# A helical minibinder against a MarR family regulator

The target was a DNA-binding MarR family transcriptional regulator from Hyphomicrobiales.

Target sequence: MQEPSETVTNAWVRLIRAGRAVAGQIEAELKAAGFPSLAWYDVLLSLKKAPEGRRTPREIEQEVLFEQYNLSRLLDRMEAEGLVRRIPYPGDRRRQFVEITLEGRDLQRRMWVVYGPAITRYIGCRFAEGEAEQLAVLLGRLAPSADAECSGNPG

Starting design: SVEGLSLEELLEEIARLTAELGERAKDQDDQELADLFYSIVSYLKRGDPEEARRILDYARKIAKDKKNPLIREIDRLVEAAIEEAER

Structure prediction before any mutation:
């Protein structure tokens, strides 16, 4: 059984620490502005990008950046706040779409006003020209994203 | 022109122009507008002009600063289709 190199171990530790630190900083800014978490934004964006603003729960799980331990519970909360609604799937009564509401679209737009600049501040501004692209390439080798358009999933 | 078109004919023309809007989309707002116009068609087919009007009002807020003749034409047809469905 081979032990990992110190270099590989350090990369693992830095990956986890950096991801936690950046996400935490962004979450803090969203909370300070009175917004819900990135988990809610992730679902809303996934739906907004879908045809007619609707996806099945499985499709949502495949598209979101943040793994949802209990997506059904998150969706129930979002529905209770009028941000999404459940609608029947045509031709199959056992399936439902989740559809973004106008209120959900509005919330996603307002959250981006805070979230977009935060990405620039905590990632973009911390790198020299070209380094963010190099980072994305290297990270892409580790885990393909659920959104193939964003990740360029190598397959 | 909208004169003399049935609701079904209006919805078909809206869908056709909305497909063109999506193909020629210049930014995320154009893409969202196309999706909203498709949603309007869907709600009108389901007999819900009240929701279609809510969606149109939202779409108009997104489009308020856009100078796209295609968006203006779709808006005209959508208004006519909603009015026809409300009768």
């Amino acid at each position: 059984m081979q032990e990992p190199s110190e270099t590989v171990t350090n990369a693992w530790v830095r990956l986890i620490r950096a991801g936690r630190a950046v996400a935490g900083q962004i979450e803090a800014e969203l909370k300070a502005a009175g917004f819900p978490s990135l988990a809610w934004y992730d679902v809303l964006l996934s739906l907004k990008k879908a045809p007619e603003g609707r996806r099945t729960p499985r499709e949502i799980e495949q598209e979101v950046l943040f793994e949802q331990y209990n997506l059904s519970r998150l969706l129930d909360r979002m529905e209770a706040e009028g941000l999404v609604r459940r609608i029947p799937y045509p031709g199959d009564r056992r399936r439902q779409f989740v559809e973004i509401t106008l209120e959900g679209r509005d919330l996603q737009r307002r959250m981006w006003v805070v979230y977009g600049p935060a990405i620039t501040r905590y990632i973009g501004c911390r790198f020299a020209e070209g380094e963010a692209e190099q980072l994305a390439v290297l990270l892409g080798r580790l885990a393909p994203s659920a959104d193939a358009e964003c990740s360029g999933n190598p397959g | 022109s909208v004169e003399g078109l049935s609701l079904e004919e209006l919805l078909e023309e809206i869908a056709r122009l909305t497909a063109e809007l999506g193909e020629r989309a210049k930014d995320q707002d154009d893409q969202e507008l196309a999706d909203l116009f498709y949603s309007i068609v869907s709600y009108l087919k389901r007999g819900d002009p009240e929701e279609a009007r809510r969606i149109l009002d939202y779409a108009r807020k997104i489009a308020k600063d856009k100078k796209n003749p295609l968006i203006r034409e779709i808006d005209r047809l959508v208004e006519a289709a909603i009015e026809e469905a409300e009768r």

The 87-residue starting design met the target with its second and third helices. From helix 2, Glu32 formed salt bridges with target Lys48, Arg105 and Arg109, and Asp29 also paired with Arg109. From helix 3, Arg54, Ile55 and Tyr58 gathered around target Leu102.

All structures and binding outcomes here came from computation, not measurement. Each mutant was built from, and compared with, the incumbent, the best design up to that point.

## Helix 2 and the target's Lys48–Glu52 stretch

The first mutant was D35N. Binder Asp35 had only grazed target Ala50, Pro51, Glu52 and Arg105. According to the prediction, D35N made the binder better at holding the target, and the mutant became the incumbent. Asn35 hydrogen-bonded to the backbone of target Lys48. Binder Ser39 gained a bond to the target's Glu52 backbone and binder Arg46 a salt bridge to target Glu99, while Tyr58 lost a backbone bond. An amide can donate a hydrogen bond where a carboxylate cannot, which probably suited this stretch of backbone.

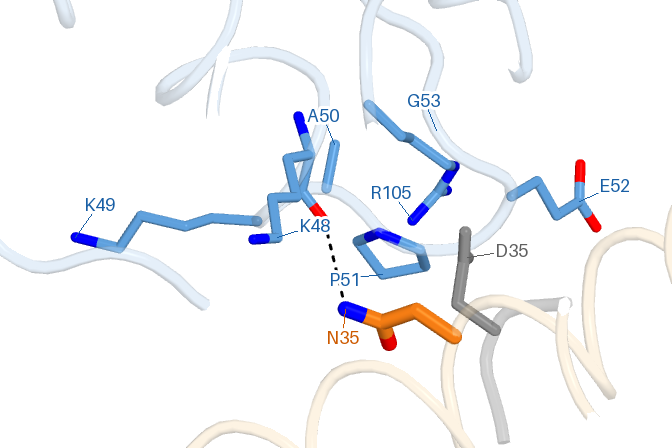
D35N beside target Lys48–Gly53 and Arg105, with the old side chain gray, the new one orange and target residues blue. Only one of the repeated predictions is pictured each time, with dashes for its possible hydrogen bonds; some don't hold up in repeat predictions, and the text doesn't count them.

In Q28H+E51R+I62L, binder Gln28 had rested on target Pro154, Glu51 had paired with target Arg85, and Ile62 had leaned on target Arg109. With these substitutions, the modelled binder appeared to bind less tightly. His28 lay against target Asn153 and Gly155, Leu62 hardly reached Arg109, and the Arg46 salt bridge disappeared. Arg51 turned an attraction to Arg85 into a likely repulsion, though its share of the loss was not isolated.

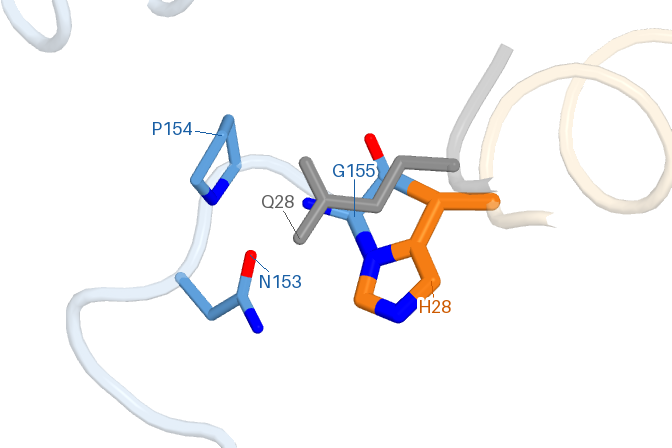
Q28H beside target Asn153, Pro154 and Gly155.

N35Q+L36Q lengthened the binder amide bonded to target Lys48 and replaced the leucine lying against target Arg105. For this mutant, predicted binding deteriorated sharply, and the binder could not be placed reliably. The longer amide may have overshot its partner, or polar Gln36 may have been a poor cover for the arginine's hydrocarbon stem.

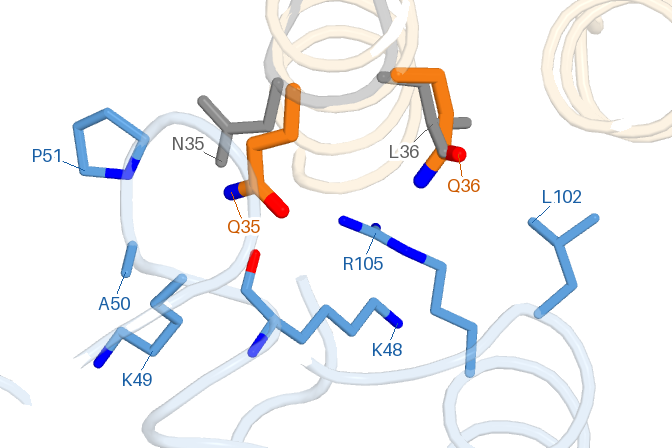
N35Q+L36Q laid onto the incumbent's pose, near target Lys48–Pro51, Leu102 and Arg105.

N35Y+Y38R altered Asn35 again, together with binder Tyr38, which had brushed target Glu52. Bearing these substitutions, the binder was predicted to bind less strongly. Tyr35 spread over target Lys49, Ala50 and Pro51 without the Lys48 bond, and Arg38 merely skimmed Pro51. Binder Ser39 and Glu51 lost their polar links, and Tyr43 its packing against target Glu99, suggesting that added bulk had shifted the fit.

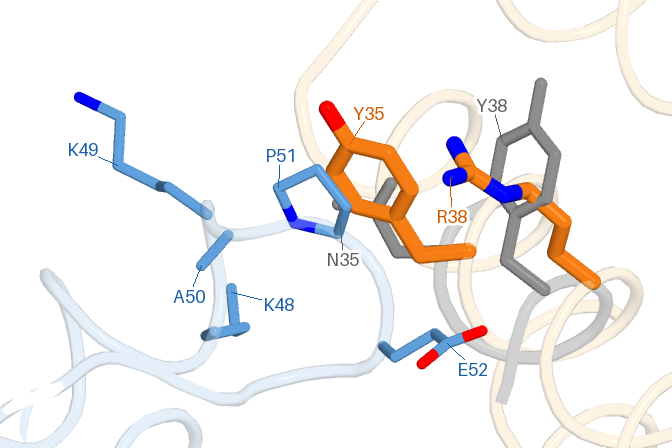
N35Y+Y38R beside target Lys48–Glu52.

N35W+S39H+E51Y replaced three polar binder residues, which had held the target's Lys48 backbone, Glu52 backbone and Arg85, respectively. According to the prediction, the binder became far worse at holding the target, with no dependable binding arrangement. Rings at 35 and 39 plausibly crowded the target's loop, and Tyr51 had no charge to offer Arg85.

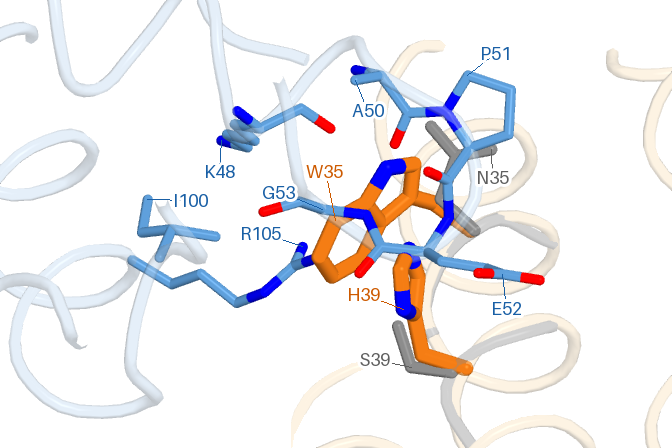
N35W+S39H laid onto the incumbent's pose, near target Lys48, Ala50–Gly53 and Arg105.

## Around target Leu102, Arg105 and Arg109

D29A+I62L changed two binder neighbors of target Arg109, one salt-bridged to it and the other resting against it. With this pair, the modelled binder appeared to bind less tightly. Ala29 made no lasting contact, and Leu62 again fell almost out of reach. Binder Tyr58 gained a hydrogen bond to Arg109 and Tyr38 settled against target Glu52, but these apparently did not compensate.

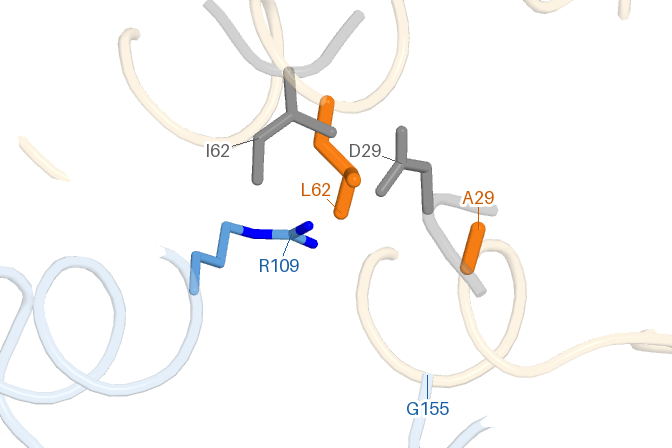
D29A+I62L near target Arg109 and Gly155.

L36F+S39G+E51L altered the binder's packing against target Arg105, its bond to the Glu52 backbone and its salt bridge to Arg85. For this mutant, binding probably deteriorated greatly, as no credible complex emerged. Two polar links were removed, glycine can loosen a helix, and phenylalanine may have been too large. Any of these could have been responsible.

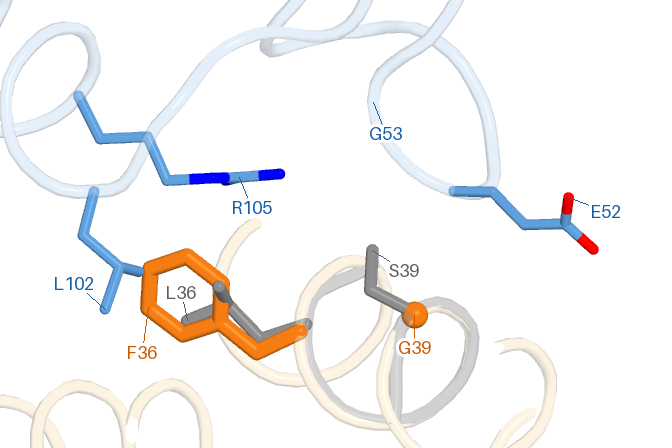
L36F+S39G laid onto the incumbent's pose, near target Glu52, Gly53, Leu102 and Arg105.

Y58S removed the binder ring that covered target Leu102 and Arg105. Bearing this substitution alone, the binder was predicted to bind much less strongly, and its placement became uncertain. Serine kept a hydroxyl but little surface, which pointed to the ring as the useful part.

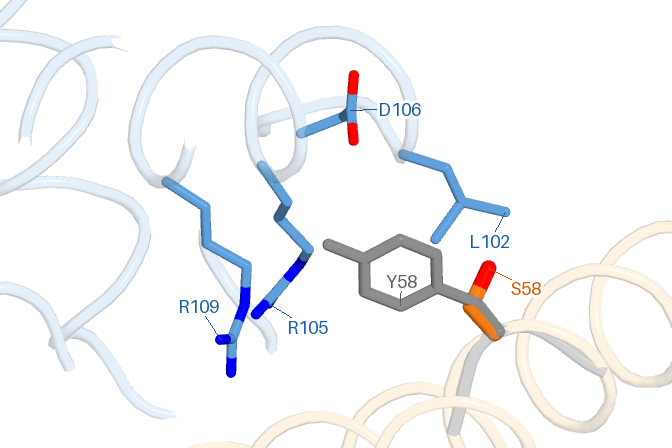
Y58S laid onto the incumbent's pose, near target Leu102, Arg105, Asp106 and Arg109.

## The rim and the face of helix 3

Q28R changed the binder glutamine resting on Pro154 in the target's tail. According to the prediction, it made the binder worse at holding the target. Arg28 touched both Asn153 and Pro154, so the contacts did not explain the decline.

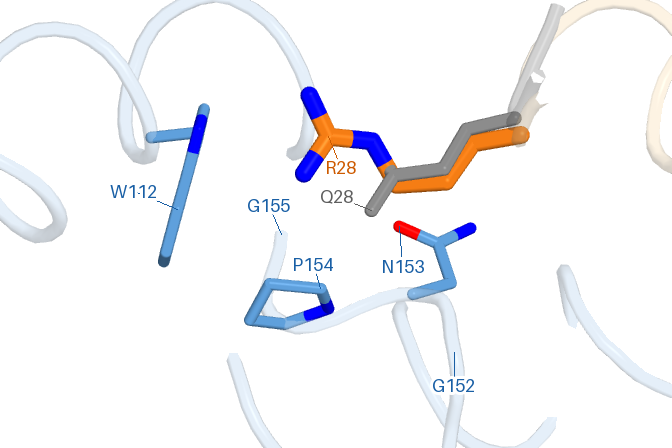
Q28R near target Trp112 and Gly152–Gly155.

R54W replaced a binder arginine that lay against target Leu102 and close to the similarly charged target Arg85. With R54W, the modelled binder appeared to bind far less tightly and found no well-defined position. Although the substitution removed a possible repulsion, a broad, rigid indole probably could not fit where the flexible chain had lain.

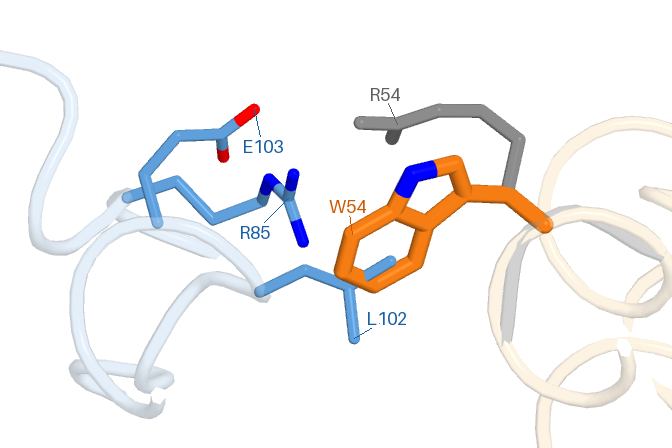
R54W laid onto the incumbent's pose, near target Arg85, Leu102 and Glu103.

Y38L+Y58F changed two binder tyrosines, the first grazing target Glu52 and the second covering target Leu102 and Arg105. For this mutant, predicted binding improved, and it became the incumbent. Leu38 remained marginal, Phe58 extended its packing to target Asp106, and the Arg46 salt bridge lapsed. Neither substitution was tested alone, but position 58 evidently could do without its hydroxyl as long as the ring remained.

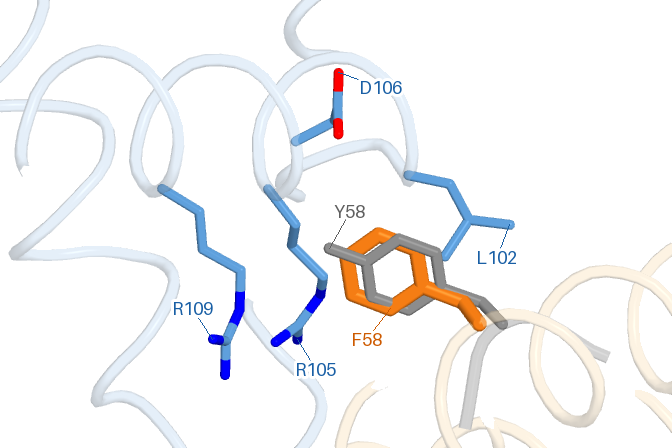
Y58F beside target Leu102, Arg105, Asp106 and Arg109.

Q28P+R76E involved two binder residues that had no persistent target contact in this incumbent. Bearing both substitutions, the binder was predicted to bind with about the same strength, so they were not kept. Pro28 lay against target Pro154 and Gly155, while Glu76 on helix 4 stayed clear. Touching the target's tail seemed to bring little benefit.

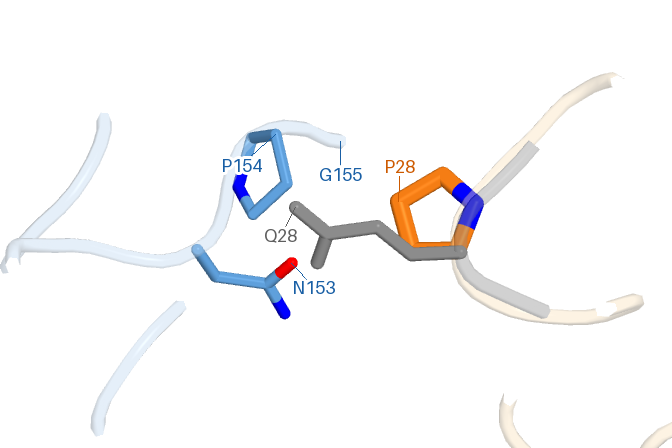
Q28P beside target Asn153, Pro154 and Gly155.

E23R reversed a charge on binder helix 1, at a position that did not engage the target. According to the prediction, the binder was essentially no better or worse at holding the target, and the incumbent stayed. Arg23 also made no lasting contact. Binder Arg54 lost its contacts with target Arg85, Leu102 and Glu103, a hint that these were not all indispensable.

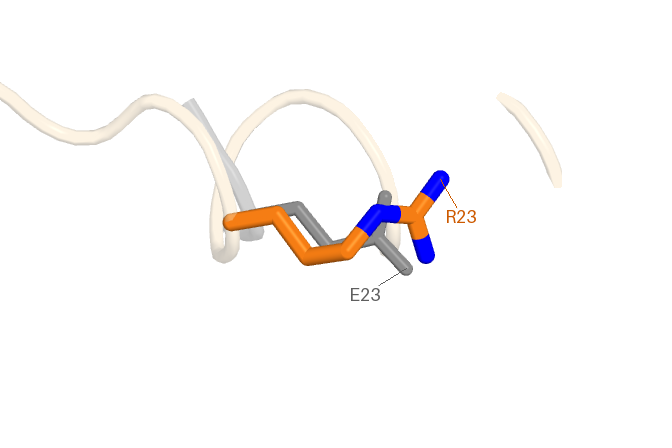
E23R, with no target residue close enough to be drawn.

## Charged pairs and their neighbors

E32A+E51F+R54Q removed three binder charges. Glu32 had bridged target Lys48, Arg105 and Arg109, Glu51 had paired with target Arg85, and Arg54 had paired with target Glu103 while lying against Leu102. With these substitutions, the modelled binder appeared to bind far less tightly, and no trustworthy complex formed. Lost charge complementarity was the likely cause, though no single position could be blamed.

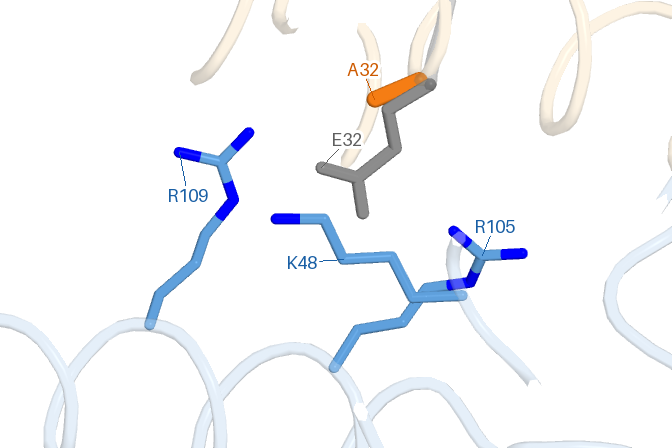
E32A laid onto the incumbent's pose, near target Lys48, Arg105 and Arg109.

E32Y+R54F put aromatic rings in place of the same Glu32 and Arg54, leaving Glu51 intact. For this mutant, binding probably deteriorated severely, again without a reliable placement. Rings can stack against basic side chains, but tyrosine presumably could not replace a carboxylate amid positive charges, and Phe54 may have shared the difficulty of Trp54.

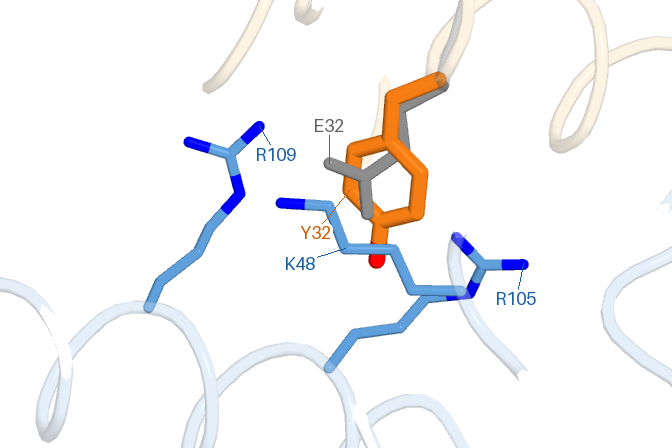
E32Y laid onto the incumbent's pose, near target Lys48, Arg105 and Arg109.

In K45E+I55G+K64E, neither binder lysine had engaged the target, whereas Ile55 had rested against target Leu102. Bearing these substitutions, the binder was predicted to bind more strongly, and it became the incumbent. Gly55 scarcely met Leu102, Glu45 sat near the similarly charged target Glu52, and Glu64 stayed clear, none of which explained the gain. However, binder Leu38 and Ser39 now pressed against Glu52, Ser39 bonded to target Arg105, and Tyr43 let go of target Arg85 and Glu99. The binder may have reseated itself to favor the loop.

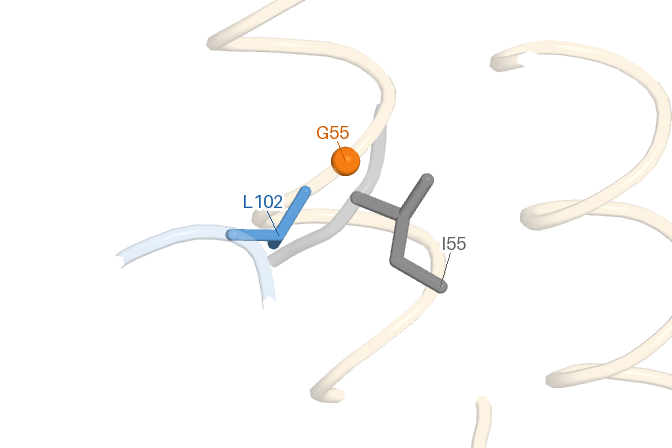
I55G beside target Leu102.

## Along helix 2

L36M+R46Y changed the binder leucine against target Arg105 and the arginine that was again paired with target Glu99, near target Arg54 and Arg85. According to the prediction, the binder became much worse at holding the target. Met36 still lay against Arg105, but Tyr46 found no steady partner. Binder Ser39 lost its bond to Arg105 and its packing against Glu52, and Leu38 left target Pro51. New contacts from binder Asn35 and Tyr43 apparently did not make up for these losses.

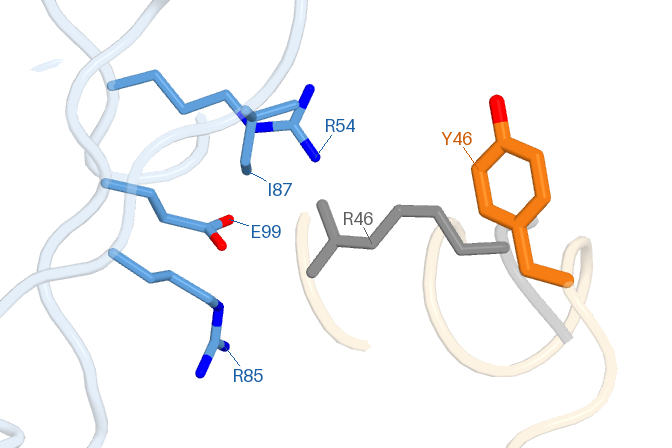
R46Y near target Arg54, Arg85, Ile87 and Glu99.

E3S+N35T changed binder Glu3, in a loop with no lasting target contact, and Asn35, by then bonded to the backbones of target Lys48 and Lys49. With this pair, the modelled binder appeared to bind more tightly, and it became the incumbent. Ser3 stayed clear of the target. Thr35 kept the Lys48 bond, nestled against Lys49 and Ala50, and added a hydrogen bond to target Arg105. Its compact hydroxyl and methyl were the likelier source of the gain, although the substitutions were not separated.

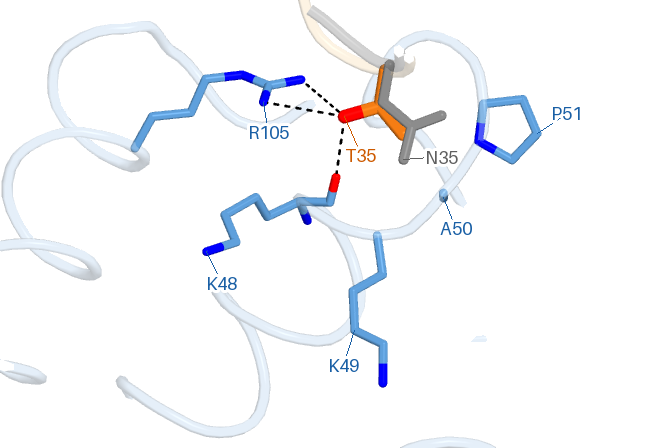
N35T beside target Lys48–Pro51 and Arg105.

## What the target asked of a binder

The best design overall carried E3S+D35T+Y38L+K45E+I55G+Y58F+K64E. Its interface was modelled with confidence, and its predicted binding far exceeded that of the start.

Final design: SVSGLSLEELLEEIARLTAELGERAKDQDDQELATLFLSIVSYLERGDPEEARRGLDFARKIAEDKKNPLIREIDRLVEAAIEEAER

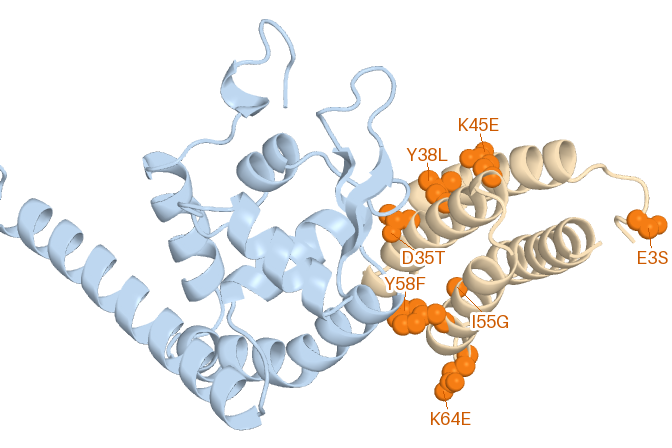
The whole final complex, with the target pale blue, the binder pale orange and side chains that differ from the start as orange spheres.

The predictions favored an aromatic ring at binder position 58, over target Leu102 and Arg105, and a small, neutral hydrogen-bond donor at 35, facing the target's Lys48 backbone. They also favored keeping a slender arginine at binder 54. These positions had the clearest evidence, because each was changed alone.

Combined substitutions suggested keeping acidic binder residues at 29 and 32 for the target's basic cluster of Lys48, Arg105 and Arg109, and at 51 for target Arg85. They likewise supported binder Leu36 against Arg105, Ser39 beside the Glu52 loop, Arg46 near Glu99 and Ile62 against Arg109.

The predictions disfavored large side chains at binder 35 and 39, rings at 54, loss of the ring at 58 and removal of the acidic anchors. Extra contact with the target's tail brought no predicted advantage.